Q: The target is a DUF6916 domain-containing protein from Methylobacterium.

Target sequence: MTLSLGTLSAALFSPLVGEECRLGSPDHTAVAVTLAQCREYPRSTIPGSARTAFSLIFTCPEDTVGGFTGGPCVLTHPTLAEIEPFHVERILAVGYPAGTVALQALFN

Starting binder: SSNYKLVAESEIKDGDLILTGELYVDEDDKDDLYYIEVKKEWVTEKGGEVDLQTLYLRKGLKGKSEEELKKIVDDKLKEFLLNLVKPYLNQ

Structure prediction before any mutation:
Amino acid sequence: MTLSLGTLSAALFSPLVGEECRLGSPDHTAVAVTLAQCREYPRSTIPGSARTAFSLIFTCPEDTVGGFTGGPCVLTHPTLAEIEPFHVERILAVGYPAGTVALQALFN
Amino acid sequence: SSNYKLVAESEIKDGDLILTGELYVDEDDKDDLYYIEVKKEWVTEKGGEVDLQTLYLRKGLKGKSEEELKKIVDDKLKEFLLNLVKPYLNQ
């Protein structure tokens, strides 16, 4: 069963913070990343939505992602059901050690 | 220390929603590094705040014209609107 993007919530991912996952795309081989952060943003929640807005930040060493800057990705982890591809984008790694690449997914 | 210069900007307003995009270049030019700061803000009579702010990494923009850089920011705001403000269209 494939989870749709509208059914995802921070609660699904918060237990996985600190764990290794894989991010793949149609254009790239899956790469190992760490789910470094799962954070809710109640103020960013669309009015009337049942889902609180949240973000995922994945980290990896700087040599892991090549030239990837953003695109649809498939996240996999042994404890997760299949999830529809969702947009992931490289961001500045503010607050992470030197040599860290940060990748973000936002859900509204 | 790094020097960042604003080289393009754009804005989308829809009622009380404001999306702002600002493209900066690292003037050290170590890796042809740019970033786009996108801010999502809700503004009301009682005031409002930026409730989401993200800095997207970009590379390879050296030599682009002001028009090209403006289009990059415009396109990013449109993409941000489609992917974050309207995620339920795909649900």

A: Every structure and change in binding described here is computed, not measured.

Q: Should I expect Leu55Tyr+Lys76Arg to leave binding intact, or change it?

A: Change it, much for the worse, by prediction. Binder Leu55, on strand 4, pairs its backbone with target Leu92, and Lys76, on the helix, forms a salt bridge with target Glu89. The variant has no reliable placement, so neither replacement can be singled out. The starting binder remains the template, the design each variant builds on and is compared with.

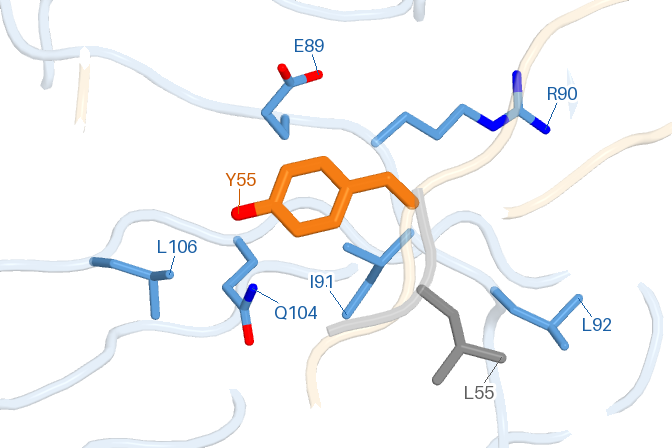
Leu55Tyr near target Glu89, Ile91 and Leu92, with the old side chain gray, the new one orange and target residues blue. Each close-up shows one of several predicted models, with close polar atoms joined by dashes; the text follows the consensus of the predictions, so the two can differ.

Q: Suppose Lys40Gln+Leu57Gly were introduced. What would happen to binding?

A: It is predicted to improve greatly, making this the template. On strand 3, Gln40 keeps lysine's hydrogen bond to target Ser44, adds one through its backbone and reaches target Asn108, plausibly because an amide both donates and accepts. Gly57 gives up leucine's pairing with target Arg90. The binder shifts, loosening strand 4 while its Trp42 gains target Ser44 and Ile46. The replacements' separate shares are unknown.

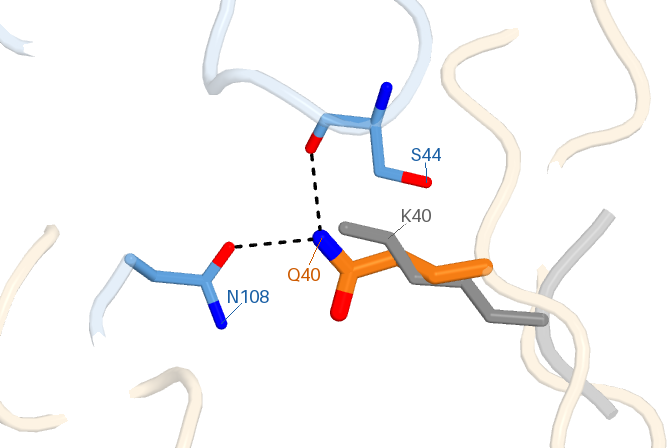
Lys40Gln with target Ser44 and Asn108.

Q: Describe the predicted consequence of Tyr35Glu+Thr44Met+Asp51Phe+Leu55Ile.

A: Decline, and a steep one, with no dependable pose. In the template, Tyr35 on strand 3 lies against target Leu92, where a charge may be unwelcome. Loop residues Thr44 and Asp51 graze target Pro47 and meet target Tyr41 and Ser44, respectively, while Leu55 touches target Glu89.

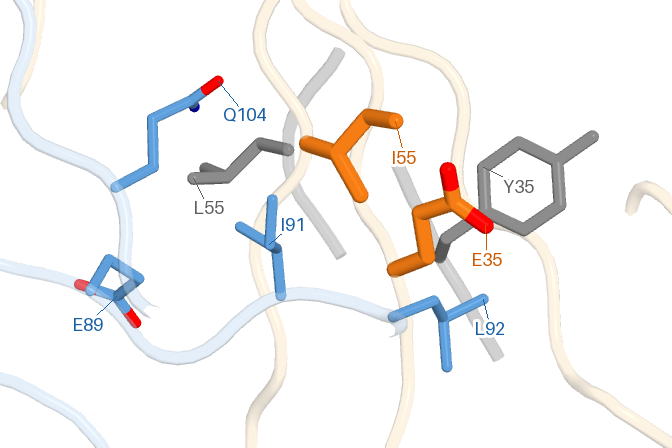
Leu55Ile and Tyr35Glu near target Glu89, Ile91 and Leu92.

Q: After Val50Ile+Tyr56Arg+Arg58His+Glu79Pro, does the binder bind more or less avidly?

A: Far less avidly, the prediction says, and no clear complex forms. Arg56 puts a charge where tyrosine covers hydrophobic target Ile91 and Leu92, and Pro79 may disrupt the helix. Either could outweigh removing the like charges of binder Arg58 near target Arg90 and binder Glu79 near target Glu89.

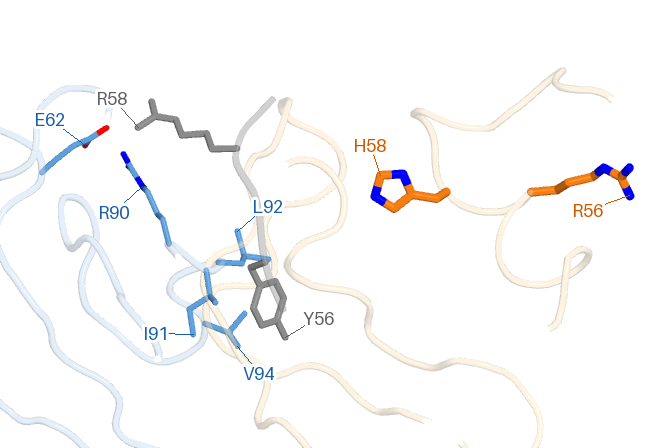
Tyr56Arg and Arg58His overlaid on the template's pose, near target Arg90, Ile91 and Leu92.

Q: Should I expect Leu33Val+Gln40Met+Val85Leu to change binding?

A: Yes, a large loss is predicted. Met40 lacks glutamine's hydrogen bonds and only brushes target Asn108, a likely cost. Val33 loses a faint touch on target Leu92. Leu85 now rests against target Asn108, but binder Leu84 loses its backbone bond there.

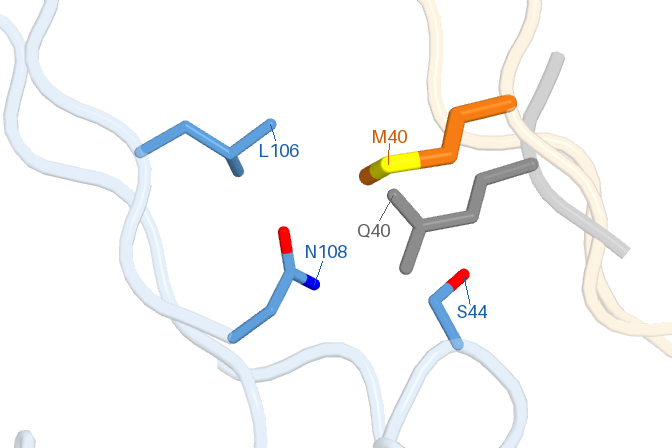
Gln40Met with target Ser44, Leu106 and Asn108.

Q: What would Glu45Asp+Tyr56Phe+Tyr88Glu do?

A: Binding is expected to weaken. On the helix, Tyr88 lies against target Leu5, Arg51, Phe107 and Asn108; Glu88 instead hydrogen-bonds to target Ser4 and Gly6 as the binder shifts. Phe56 leaves target Ile91 and Leu92, and position 45 makes no lasting contact either way. The new polar bonds may not repay the lost aromatic packing.

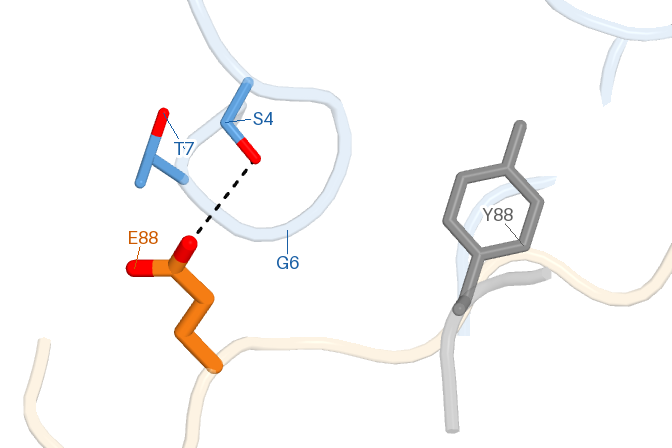
Tyr88Glu with target Ser4, Gly6 and Thr7, the old binder overlaid on the new pose.

Q: What is predicted for Gln53Pro+Tyr56Ser+Arg58Val?

A: Decline, a large one. All sit on strand 4. Ser56 hydrogen-bonds to target Glu89 but no longer covers target Ile91 and Leu92, which probably matters more. Pro53 and Val58 make no lasting contact, and binder Leu84 leaves target Leu106.

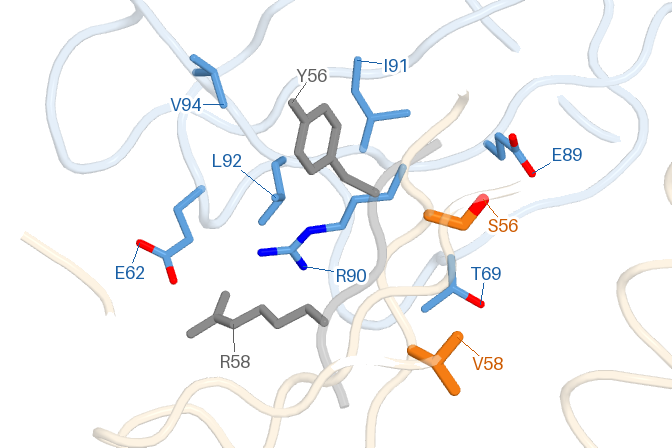
Tyr56Ser and Arg58Val near target Glu89, Arg90, Ile91 and Leu92.

Q: Is binding more or less avid after Tyr35Met+Trp42Leu+Lys76Arg+Leu84Val?

A: Much less in the model, which finds no settled pose. The template's Trp42, on strand 3, spreads over target Ser44, Ile46 and Pro47, a surface leucine may be too small to cover. Tyr35 on target Leu92, Lys76 on target Glu89 and Leu84 on target His87 and Leu106 change too, obscuring the cause.

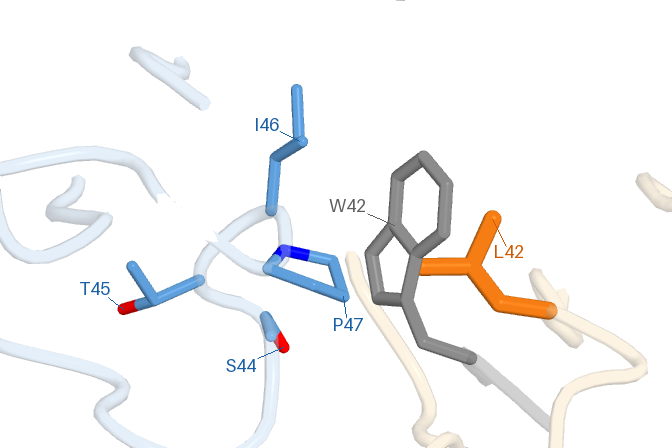
Trp42Leu with target Ser44, Thr45, Ile46 and Pro47.

Q: Would Tyr35Gln+Thr44Ser+Glu45Asp leave binding intact?

A: No, predicted binding falls sharply, with no credible pose. Binder loop residues Thr44 and Glu45 hardly engage the target and change conservatively, so suspicion falls on removing Tyr35's ring from target Leu92.

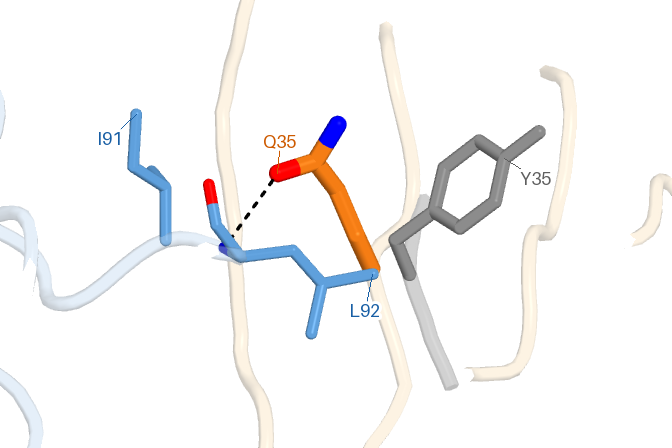
Tyr35Gln with target Ile91 and Leu92.

Q: Suppose the binder carried Tyr56Asp+Arg58Tyr. What then?

A: Predicted binding weakens greatly, and the placement becomes uncertain. Tyr58 removes a positive charge near target Arg90, but aspartate at 56 is small and charged, probably a poor partner for target Ile91 and Leu92.

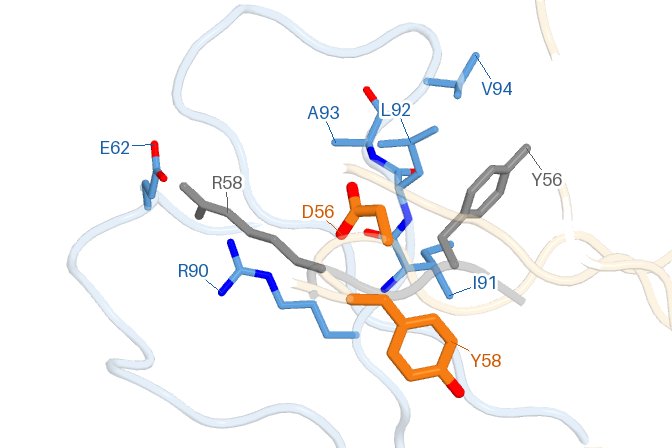
Tyr56Asp and Arg58Tyr overlaid on the template's pose, near target Arg90, Ile91 and Leu92.

Q: What verdict fits the prediction for Tyr4Ala+Gln40Val+Leu52Met+Glu79Ser?

A: Collapse; no convincing pose remains. Valine cannot make Gln40's side-chain bonds, and alanine lacks the ring that Tyr4, on strand 1, sets against target Leu92. Both may matter more than Leu52's light touch on target Tyr41 or Glu79's repulsion from target Glu89.

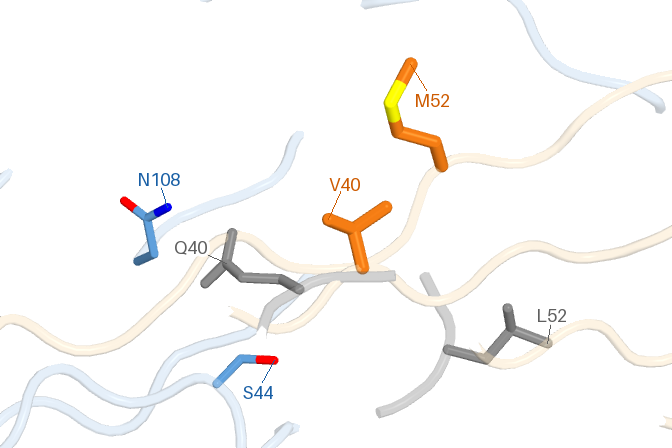
Gln40Val and Leu52Met with target Ser44 and Asn108.

Q: After Gln53Pro+Leu55Thr+Tyr56Phe+Leu84Asn, is binding more or less avid?

A: Apparently neither; the prediction barely moves, and the template stays. Phe56 lies on target Glu89 and Ile91, suggesting a ring can serve without the hydroxyl. Pro53 and Thr55 touch little. Asn84 keeps the backbone bond to target Asn108 but loses leucine's packing, perhaps offset by binder Asn83 meeting target His87.

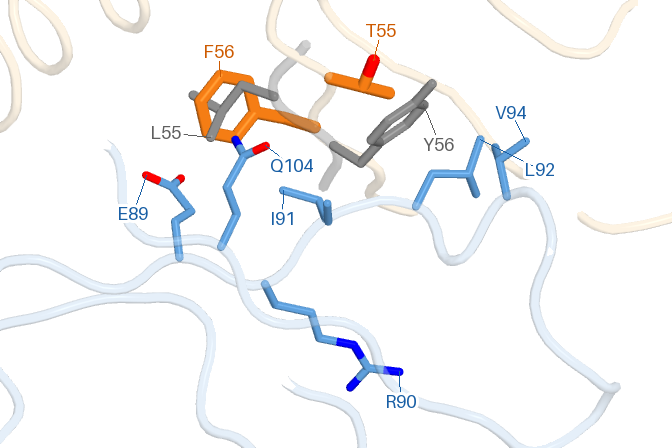
Tyr56Phe and Leu55Thr near target Glu89, Ile91, Leu92 and Gln104.

Q: Should I expect Leu55Asn+Glu79Tyr+Gln91His to alter binding?

A: It stays about the same by prediction, so the template is kept. Asn55 trades packing on target Glu89 for a backbone hydrogen bond. Tyr79 sheds a repulsive charge and bonds to target His87, while His91, like glutamine, skims target Gly6. Binder Leu84 leaves target Leu106, possibly cancelling any gain.

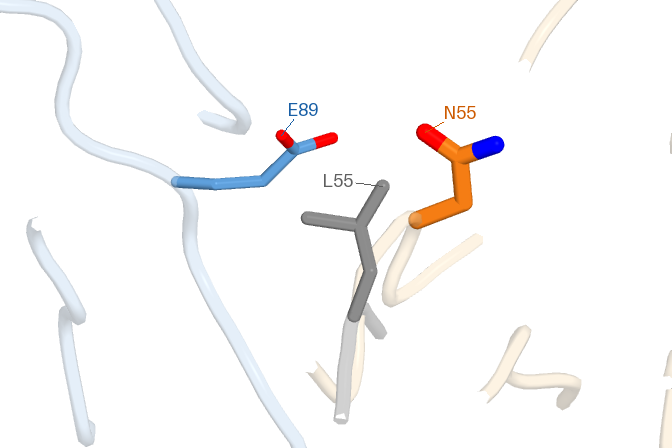
Leu55Asn with target Glu89, the old binder overlaid on the new pose.

Q: What would happen with Gln40Val+Leu55Pro+Leu84Asn?

A: Binding is predicted to drop steeply, without a trustworthy pose. Asn84 is tolerated in another combination, which points toward Val40, lacking the amide that bonds to target Ser44 and Asn108, or Pro55, which may distort strand 4.

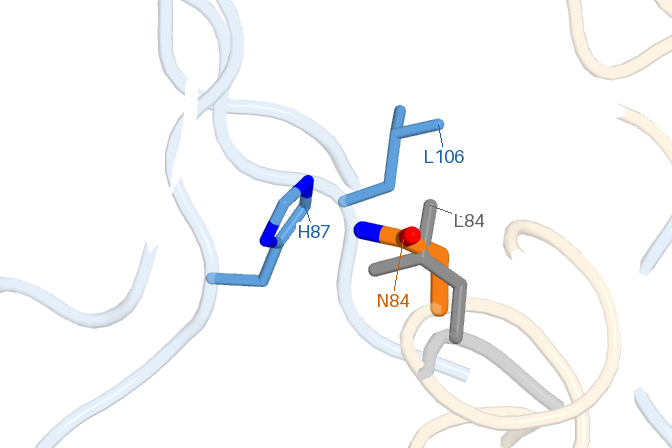
Leu84Asn overlaid on the template's pose, with target His87 and Leu106.

Q: Give me a word for the predicted effect of Gln40Tyr+Glu45Gln+Glu79Ala.

A: Decline, again large. Tyr40 still bonds to target Asn108 but merely leans on target Ser44, and binder Leu84 loses target Leu106 and Asn108. Gln45 newly touches target Pro47 and Ala79 removes a repulsion, apparently without compensating.

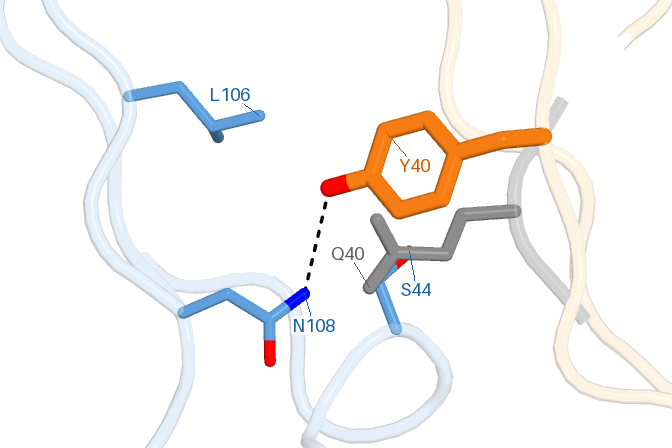
Gln40Tyr with target Ser44, Leu106 and Asn108.

Q: Does Gln40Ile+Glu45Lys+Arg58Ser bind more or less avidly?

A: Far less, by prediction, with no stable placement. Binder Glu45 has no lasting contact to lose, and Arg58 sits near like-charged target Arg90. Losing Gln40's hydrogen bonds is the likeliest cause, in line with the other replacements of this glutamine.

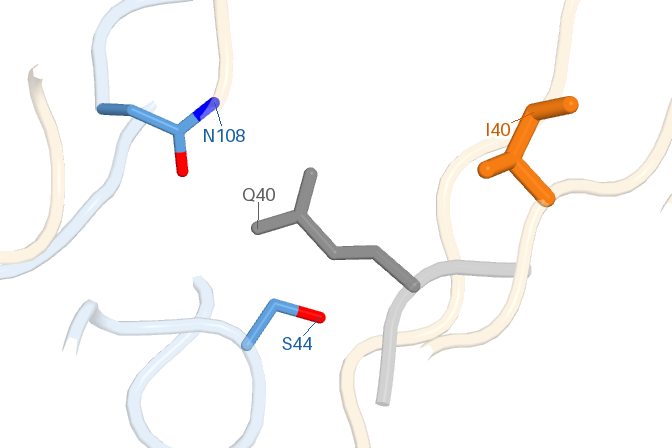
Gln40Ile overlaid on the template's pose, with target Ser44 and Asn108.

Q: Should I expect Glu37Asp+Leu55Arg+Leu84Val to leave binding intact, or change it?

A: Change it, for the better, by prediction; this becomes the template. Arg55 leaves target Glu89 and restores backbone pairing with target Leu92, while binder Thr54 engages target Ile91 and Gln104. Val84 keeps target Leu106 and Asn108, ceding target His87 to binder Asn83. Position 37 stays out of contact. The re-seated strand may explain the gain, though no replacement is isolated.

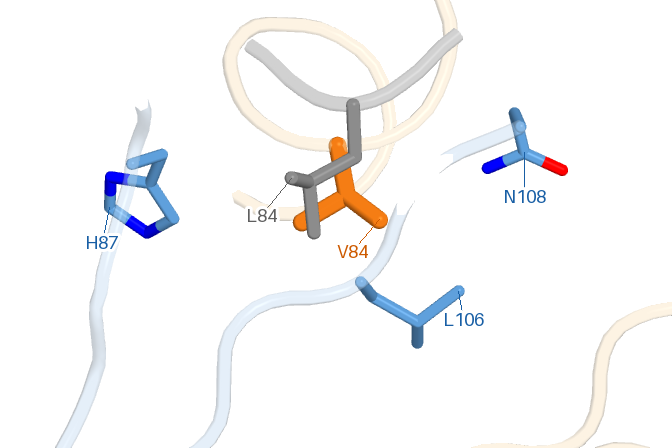
Leu84Val with target His87, Leu106 and Asn108.

Q: Suppose Glu49Asp+Leu52Phe+Lys76Arg+Leu89Ile were introduced. What would follow?

A: A large predicted weakening, which the contacts do not explain. Phe52 keeps leucine's hold on target Tyr41, Ser44 and Leu106, Arg76 still pairs with target Glu89, and Ile89 still meets target Ile46. Asp49 even gains a salt bridge to target Arg43. Only binder Thr54's packing on target Ile91 disappears.

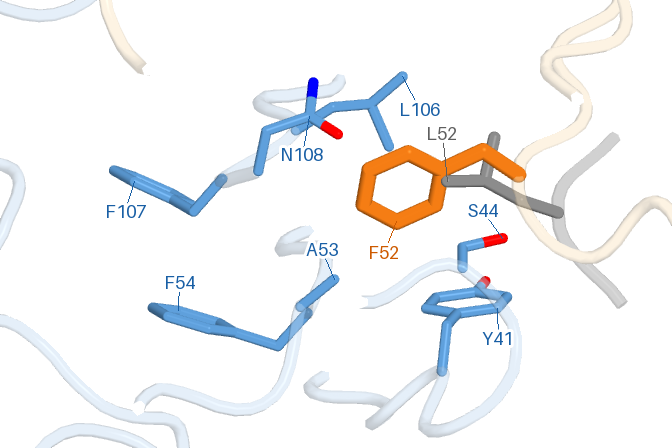
Leu52Phe near target Tyr41, Ser44 and Leu106.

Q: Describe the predicted consequence of Leu6Phe+Val50Ile+Thr54Val+Gly57Tyr.

A: Improvement, so it becomes the template. Where glycine grazes target Leu92, Tyr57 covers target Arg90, Ile91 and Leu92 and pairs its backbone with that arginine; tyrosine also suits a strand better. Val54 swaps a hydrogen bond to target Gln104 for packing. Salt bridges form from binder Glu49 to target Arg43 and binder Arg58 to target Glu89. Phe6 and Ile50 make no lasting contact. Tyr57 is a plausible contributor, but is not tested alone.

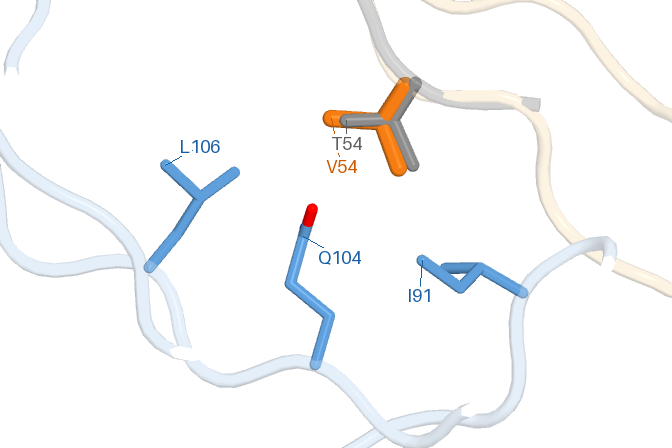
Thr54Val with target Ile91, Gln104 and Leu106.

Q: Which design is best overall?

A: That one, predicted to bind far better than the start, with a confidently modelled interface. It carries Leu6Phe+Glu37Asp+Lys40Gln+Val50Ile+Thr54Val+Leu55Arg+Leu57Tyr+Leu84Val.

Its sequence: SSNYKFVAESEIKDGDLILTGELYVDEDDKDDLYYIDVKQEWVTEKGGEIDLQVRYYRKGLKGKSEEELKKIVDDKLKEFLLNVVKPYLNQ

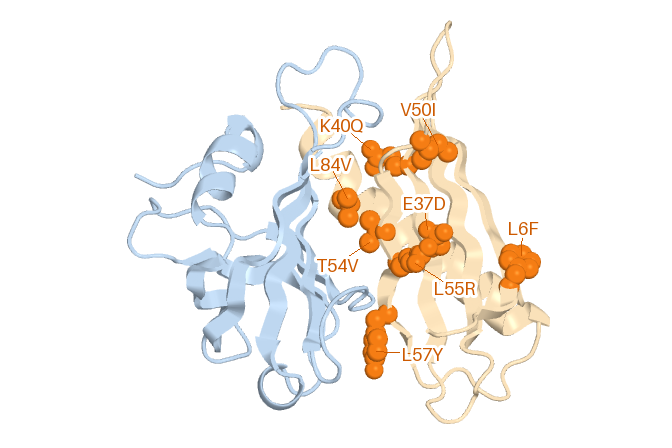
The final complex, target pale blue and binder pale orange, with side chains that differ from the start as orange spheres.

Q: What does this target want from a binder?

A: The predictions favor a strand whose backbone, at binder positions 55 and 57, pairs with target Leu92 and Arg90, with aromatic rings at 35, 56 and 57 around target Ile91 and Leu92. At the target's Ser44 loop, they favor the binder's hydrogen-bonding Gln40, broad Trp42 and Leu52. On the helix, binder Phe80 and Val84 cover target Leu106, and Tyr88 covers target Phe107 and Asn108. Binder Arg58 and Lys76 complement target Glu89, and binder Glu49 complements target Arg43.

They disfavor hydrophobic or aromatic replacements for Gln40, small or charged residues at 56, and removing the rings at 35, 42 or 88. Since every variant combines replacements, these preferences are inferences about individual positions.